The target is the ribonuclease VapC from Alphaproteobacteria.

Target sequence: MVVDTSAIVAILNQEPDALAIAQRLAGKQQILMSAATLMECGTVIVRRYGAAGTAELTGLLARLRVTIVALSAEHAQVGIEAYALYGRGTGHRANLNMGDCFAYALAKTRNLPLLFKGDDFIHTDIEPALKPA

Starting minibinder sequence: MITLSEIRKAFDKGEITLSQALDILYELSEKMPEGENKKVVLAKLNKLAKFADENNGGKPENVPDRVWPTLGSVYTLIAVDIAPAEQEQ

Backbone model:
């Protein structure tokens, strides 16, 4: 599965959905994260918690055996196409921002479900790794 | 299983101290299989327990916000390791 920023932030911010997200990360499935998604997630965490927060982020991803995947030209192109179809300003319900498009591109190109929180990706063609309640 | 969000709410309201929050997480960690994740969890809990002892149990006004990402990591590793076996297949 691929992991979006929203799922990891929910864990580190002690949000109500954190248990369900953590349980979905349990198991033997490979967990992927775009390097661009990592940077986005890291900037969110450093803004609130500083270097201690980014140390916990890095350590957690390592303990969960998350594989960081470099952003390729193909990912960039797929992300641009996703933004053109689902992005802010299109009127589409998904209303993706640029950061969402990094996670979308990896999930789309690998044909993998995406682990996310919120009301954005559910309106796209991406398979959710965790069904909304 | 009690959520970290519920623990955080009780702590923020002053209903429990950091020491009491850590006791809950120690109890949950007892269910973890022996291994590296349990060692990491206990090391983090032990360090925070020492901090709480040095700060009179750790009331909300005496506990910096930066402890909570650590507890987020601890809780996640506990939740992952104690997940039902059916989900791991």
């Amino acid at each position: 599965m691929v992991v979006d920023t929203s799922a990891i932030v929910a864990i580190l911010n002690q949000e109500p959905d954190a248990l369900a997200i953590a349980q979905r990360l349990a198991g033997k499935q490979q967990i992927l994260m775009s390097a661009a998604t990592l940077m986005e997630c890291g900037t969110v965490i450093v803004r609130r918690y500083g270097a201690a927060g980014t140390a916990e982020l890095t350590g957690l991803l390592a303990r969960l055996r998350v594989t960081i995947v470099a952003l390729s030209a193909e990912h960039a192109q797929v992300g641009i196409e996703a933004y053109a179809l689902y992005g802010r300003g299109t009127g589409h319900r998904a209303n993706l921002n640029m950061g969402d498009c990094f996670a979308y591109a990896l999930a789309k190109t690998r044909n993998l479900p995406l682990l996310f929180k919120g009301d954005d990706f559910i309106h796209t063609d991406i398979e959710p790794a965790l069904k909304p309640a | 299983m009690i959520t970290l969000s519920e623990i955080r709410k009780a702590f923020d309201k002053g209903e429990i101290t950091l020491s009491q929050a850590l006791d809950i997480l120690y109890e949950l960690s007892e269910k973890m299989p022996e291994g590296e994740n349990k060692k990491v969890v206990l090391a983090k809990l032990n360090k925070l327990a020492k901090f709480a002892d040095e700060n009179n149990g750790g009331k909300p006004e005496n506990v910096p916000d930066r402890v909570w990402p650590t507890l987020g990591s601890v809780y996640t590793l506990i939740a992952v390791d104690i997940a039902p076996a059916e989900q791991e297949q």

Nothing here comes from experiment: all structures and effects on binding are computed predictions.

Q: What does S73A/A79V, in the binder's fourth helix, do to the starting design?

A: It is predicted to stabilize the complex greatly, and this variant becomes the template, the design on which further substitutions are made. Ala79 only grazes the target's Leu19 and Ala22, whereas Val79 nestles against both and Gln23, and binder Val80 gains the target's Leu25. Ala73 gives up the serine's hydrogen bond to target Glu56. Better filling of a largely nonpolar patch plausibly helps, but the two substitutions are not tested separately.

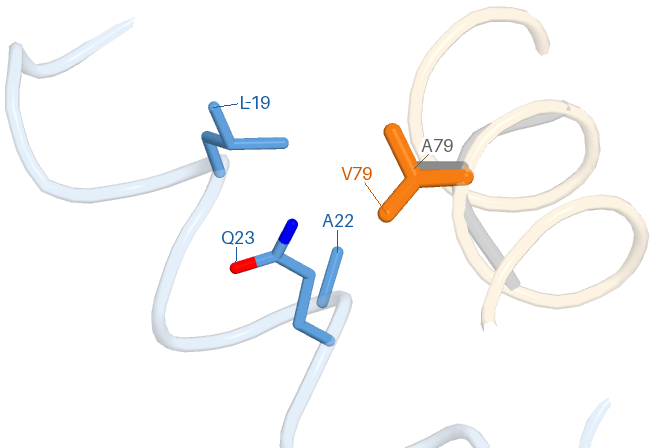
A79V beside target Leu19, Ala22 and Gln23, with the old side chain in gray, the new one in orange and target residues in blue. Here and below, any dashes link polar atoms that lie close in one sampled model; some don't hold up in repeat predictions, and the text doesn't count them.

Q: How does K44R/L77P compare with the template?

A: It ranks far lower, and the binder cannot be placed reliably. In the template, Lys44 on the third helix forms a salt bridge with target Glu56, and Leu77 lies against target Leu60 and Arg63. Arginine keeps the charge, while proline within a helix removes a backbone hydrogen bond, making L77P the likelier, though unproven, cause.

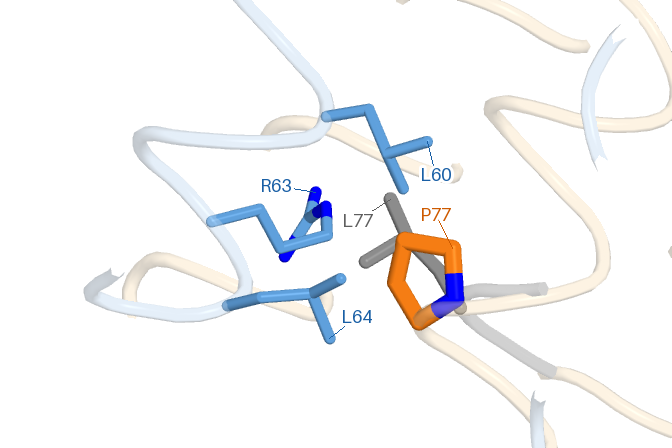
L77P with target Leu60, Arg63 and Leu64.

Q: What happens with V79I?

A: The ranking hardly moves, and the template keeps valine. Isoleucine meets the same target residues, Leu19, Ala22 and Gln23, so either branched nonpolar side chain seems to cover this patch adequately.

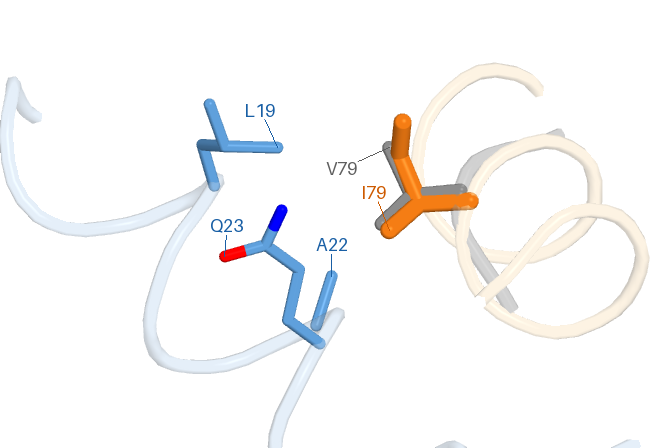
V79I next to the target's Leu19, Ala22 and Gln23.

Q: How does the calculation treat R8K, in the binder's first helix?

A: It shows no real preference, so Arg8 stays. The arginine hydrogen-bonds to target Gln14 but sits near the target's Arg48, another positive charge. Lysine only brushes Gln14 and no longer has that close approach, so a lost bond and eased repulsion may cancel.

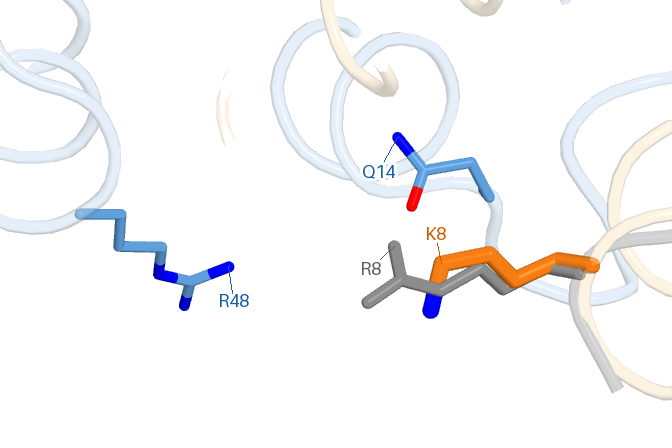
R8K with target Gln14 and Arg48.

Q: What is the effect of L77F?

A: The variant is disfavored and set aside. Leu77 contacts both Leu60 and Arg63 of the target, while phenylalanine retains only Arg63. Binder Asn37 and Val80 also settle against that arginine, and binder Asp81 forms a salt bridge with it. However, binder Ser5 loses its hydrogen bond to the target's Gln14 backbone, and binder Pro69 and Val80 lose target Gly53 and Leu25, respectively. The rigid ring appears to shift the interface away from a fit that leucine allows.

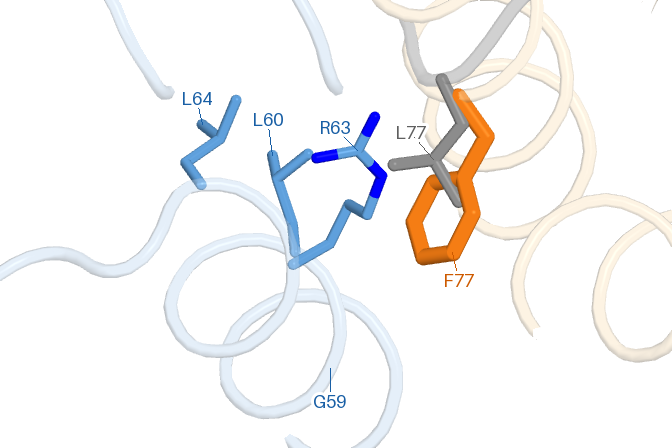
L77F among target Gly59, Leu60, Arg63 and Leu64.

Q: Where does Y75W/V80L rank?

A: Far below the template, which is retained. Trp75 keeps the tyrosine's contact with target Leu19 and adds Ala18, and Leu80 meets the same target residues as valine: Leu25, Ala26 and Leu64. Yet binder Leu77 parts from target Leu60. The added bulk may prop the fourth helix off the surface, though the contacts explain little of so large a drop.

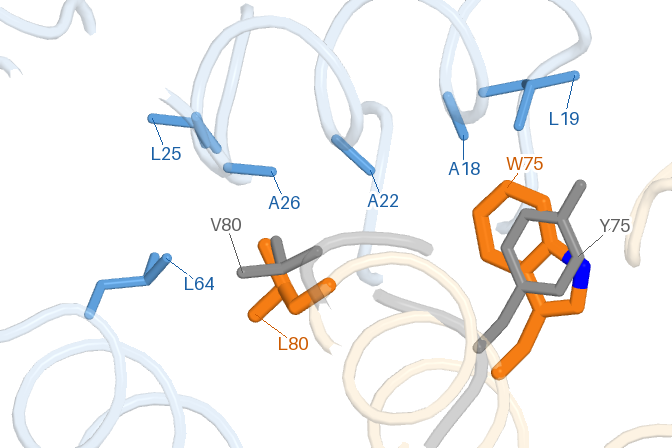
Y75W/V80L with target Ala18, Leu19, Ala22, Leu25, Ala26 and Leu64.

Q: What comes of E86D, near the binder's C terminus?

A: The variant ranks about level and is not adopted. Glu86 merely skims target Gly27, and the shorter aspartate has no lasting contact, so there is probably little here to lose.

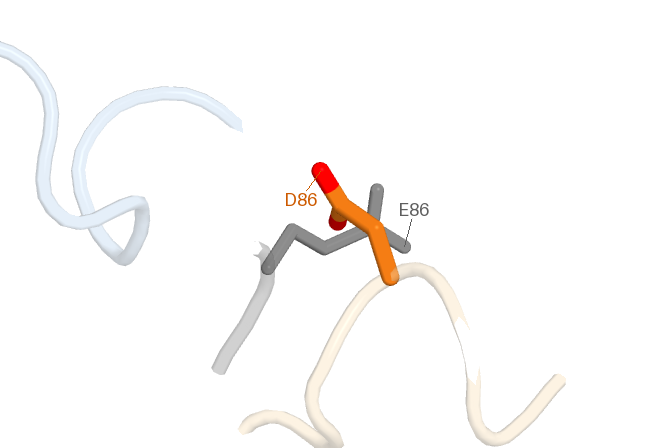
E86D, with no target residue near enough to be shown.

Q: How does P69W/Q87D fare?

A: It is predicted to destabilize the complex and is dropped. Pro69, early in the fourth helix, fits against target Tyr49, Gly53 and Glu56. Tryptophan loses Gly53 but reaches the target's Leu12, Asn13 and Ile45. Binder Asp65 gains a hydrogen bond to target Tyr49, and binder Val80 loses target Leu25. Position 87 has no persistent contact either way, which suggests, without proving, that the large ring is the poor fit despite its wider reach.

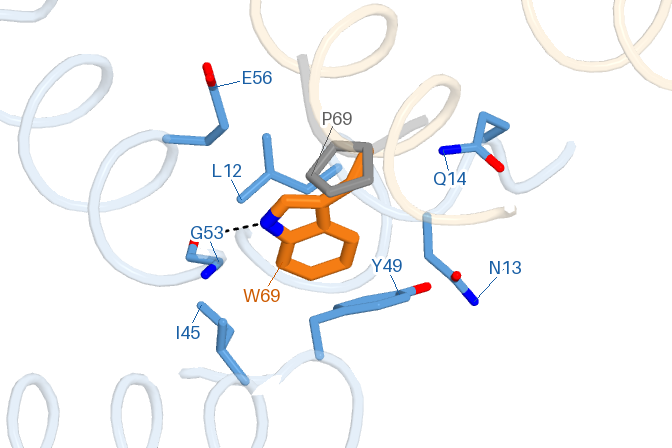
P69W amid target Leu12, Asn13, Ile45, Tyr49, Gly53 and Glu56.

Q: And E36D, in the binder's third helix?

A: The prediction is essentially unchanged, and Glu36 remains. Both acids make only glancing contact with target Arg63, so side-chain length seems unimportant here.

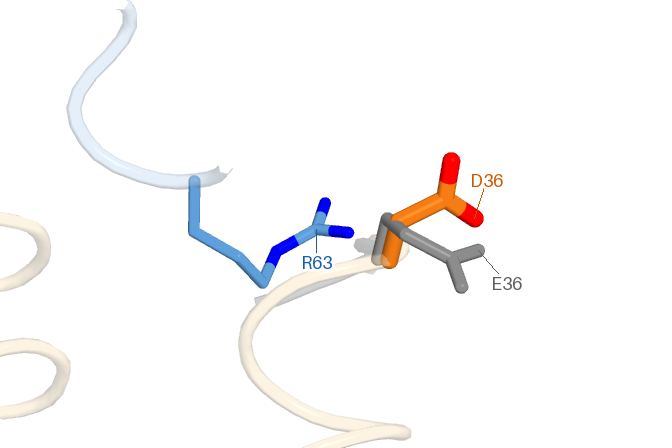
E36D near target Arg63.

Q: What does P69K do?

A: The calculation strongly disfavors it, and the template stands. Where proline rests against target Tyr49, Gly53 and Glu56, the lysine variant yields no trustworthy arrangement to compare. A long, charged chain may be hard to accommodate in this close-fitting, partly nonpolar spot.

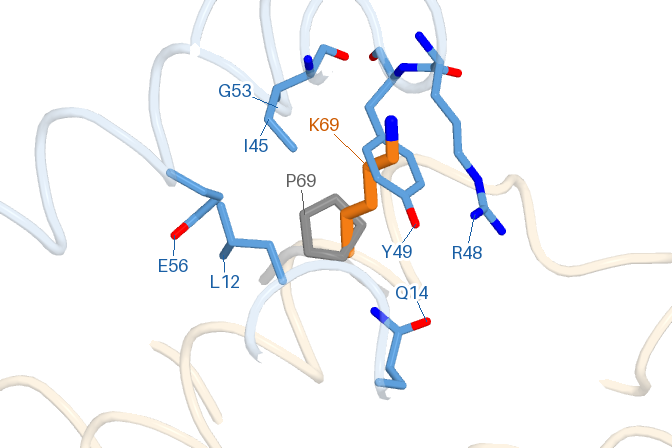
P69K, with the variant superimposed on the earlier design's pose, among target Leu12, Ile45, Arg48, Tyr49, Gly53 and Glu56.

Q: What about P69H?

A: It ranks lower, so proline is kept. Histidine preserves the proline's target partners, adds Leu12 and Ile45, and hydrogen-bonds to the Gly53 backbone, while binder Arg66 loses target Ala52. These contacts alone do not explain the decline. As tryptophan and lysine variants also rank lower, proline's compact shape and rigidity may matter more than extra contact.

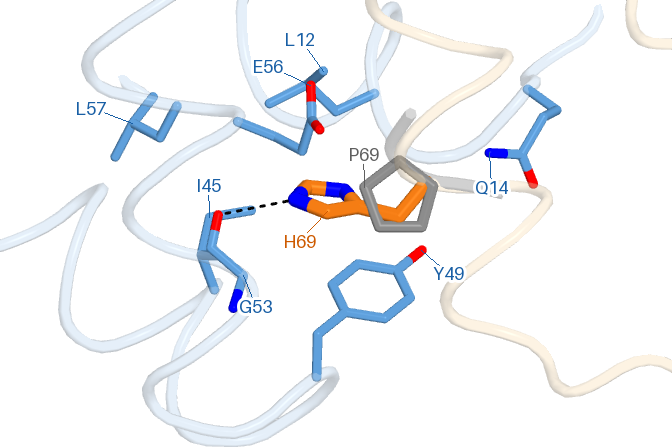
P69H with target Leu12, Ile45, Tyr49, Gly53 and Glu56.

Q: How does the complex respond to T76R/V80W?

A: It is predicted to be much less stable, and neither substitution is kept. The template's Thr76 sits against target Ile11 and Leu60, and its Val80 against target Leu25, Ala26 and Leu64. The variant has no dependable bound structure. A charge among nonpolar residues, an oversized ring, or both could be responsible.

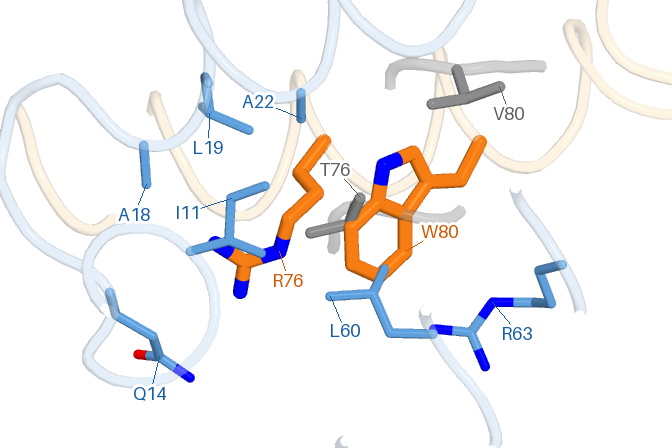
T76R/V80W near target Ile11, Leu19, Ala22, Leu60 and Arg63.

Q: What is the result of W68M/A73T?

A: The pair is neither favored nor disfavored, leaving the template as it is. Met68 keeps the backbone hydrogen bond to target Gln14 but lacks the tryptophan's packing there. Thr73 hydrogen-bonds to target Glu56 and leans on Leu60, both of which alanine scarcely reaches. Elsewhere, gains such as binder Thr76 meeting target Ala22 accompany losses such as binder Ser5's bond to target Gln14. These effects may offset one another.

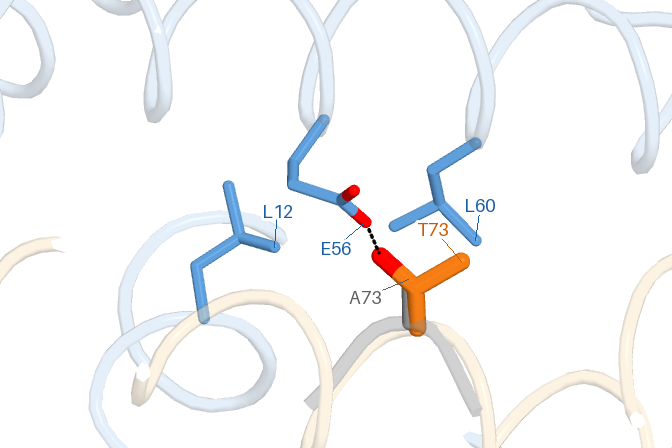
A73T beside target Leu12, Glu56 and Leu60.

Q: How does L77Q/V79Q rank?

A: Much lower, and it is discarded. Gln77 loses the leucine's contact with target Leu60 and only skims Arg63. Gln79 keeps target Leu19 but not Ala22 or Gln23. Binder Thr76 picks up target Ala22, while binder Val80 loses target Leu25. Polar amides are costly to bury and probably suit these patches poorly, although each one's share is unknown.

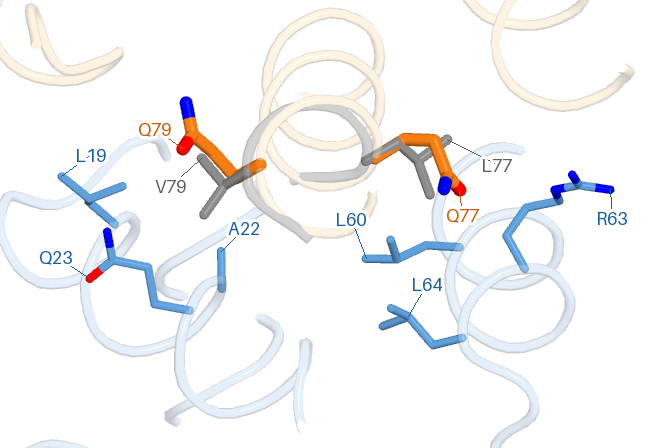
L77Q/V79Q with target Leu19, Ala22, Gln23, Leu60, Arg63 and Leu64.

Q: What follows from S5R, in the binder's first helix?

A: The ranking stays about the same, and serine is retained. Arginine keeps the hydrogen bond to the target's Gln14 backbone and adds contact with Pro16. That may be balanced by binder Arg66 losing target Ala52 and binder Pro69 losing target Gly53 and Glu56.

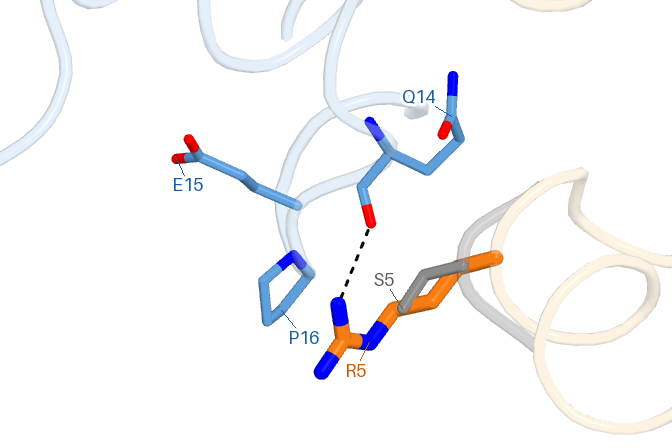
S5R alongside target Gln14, Glu15 and Pro16.

Q: What does P84R do, late in the binder's fourth helix?

A: It is predicted to stabilize the complex and enters the template. Pro84 has no regular partner, whereas arginine lies along target Ala26 and hydrogen-bonds to the backbone of Leu25 and Ala26. Binder Val40 gains target Arg63, though binder Val80 loses target Leu25. A target helix ends here, and its exposed carbonyls should suit a positive hydrogen-bond donor. Removing proline may also steady the binder's own helix.

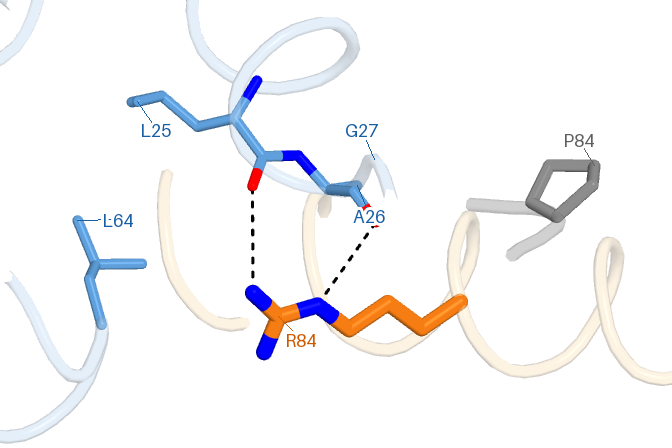
P84R, with the old binder superimposed on the new pose, near target Leu25, Ala26, Gly27 and Leu64.

Q: How does G72A compare with the template that now carries Arg84?

A: It ranks higher and is carried forward. Gly72 hardly reaches target Ile11, while the alanine's methyl group rests on target Leu12. Binder Ser5 gains target Pro16, and binder Tyr75 loses target Leu19. Alanine likely fills a small nonpolar gap, and it also favors a helix more than glycine does.

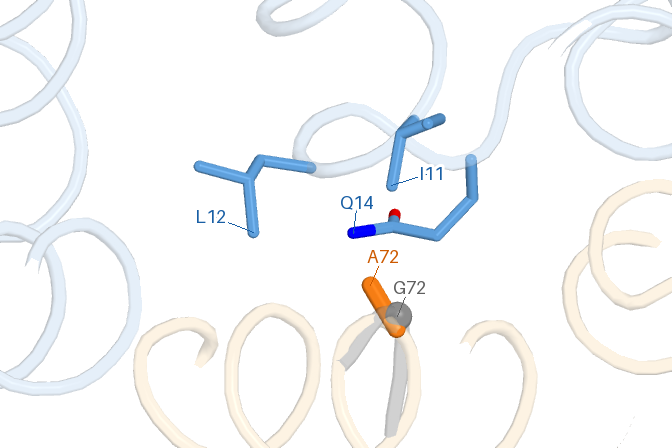
G72A with target Ile11, Leu12 and Gln14.

The best design overall carries G72A/S73A/A79V/P84R. It ranks far above the start, and its interface is predicted with confidence.

Final sequence: MITLSEIRKAFDKGEITLSQALDILYELSEKMPEGENKKVVLAKLNKLAKFADENNGGKPENVPDRVWPTLAAVYTLIVVDIARAEQEQ

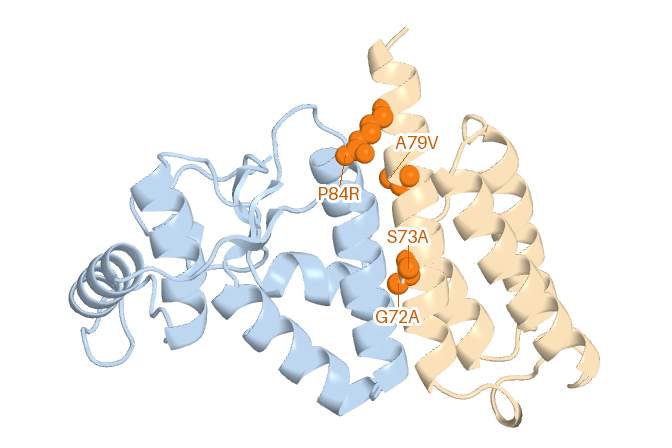
The whole final complex, with the target in pale blue, the binder in pale orange and side chains that differ from the start as orange spheres.

Q: What does this target want from a binder?

A: The predictions favor a closely fitted fourth helix with small to medium, mostly nonpolar side chains. Binder Ala72 and Thr76 cover the target's Leu12, Ile11 and Leu60, binder Leu77 spans target Leu60 and Arg63, and binder Val80 meets target Ala26 and Leu64. Valine or isoleucine at binder position 79 suits the target's Leu19, Ala22 and Gln23, and proline is preferred at binder position 69, opposite target Tyr49 and Gly53.

Polar contacts surround this core. Arginine is favored at binder position 84, where it bonds to the backbone at a target helix end. The model also pairs binder Lys44 and Thr70 with target Glu56, binder Asp65 with target Arg48, binder Asn37 with target Arg63, and binder Ser5, Arg8 and Trp68 with target Gln14, though none of these is shown to be essential. The single substitutions at binder positions 5, 8, 36 and 86 make little difference.

The calculation disfavors histidine or lysine at binder position 69 and phenylalanine at 77. On the weaker evidence of paired substitutions, it also argues against added bulk at 69, 75 and 80, arginine at 76, proline at 77, and glutamine at 77 and 79. Overall, it favors filling small gaps over enlarging side chains that already fit.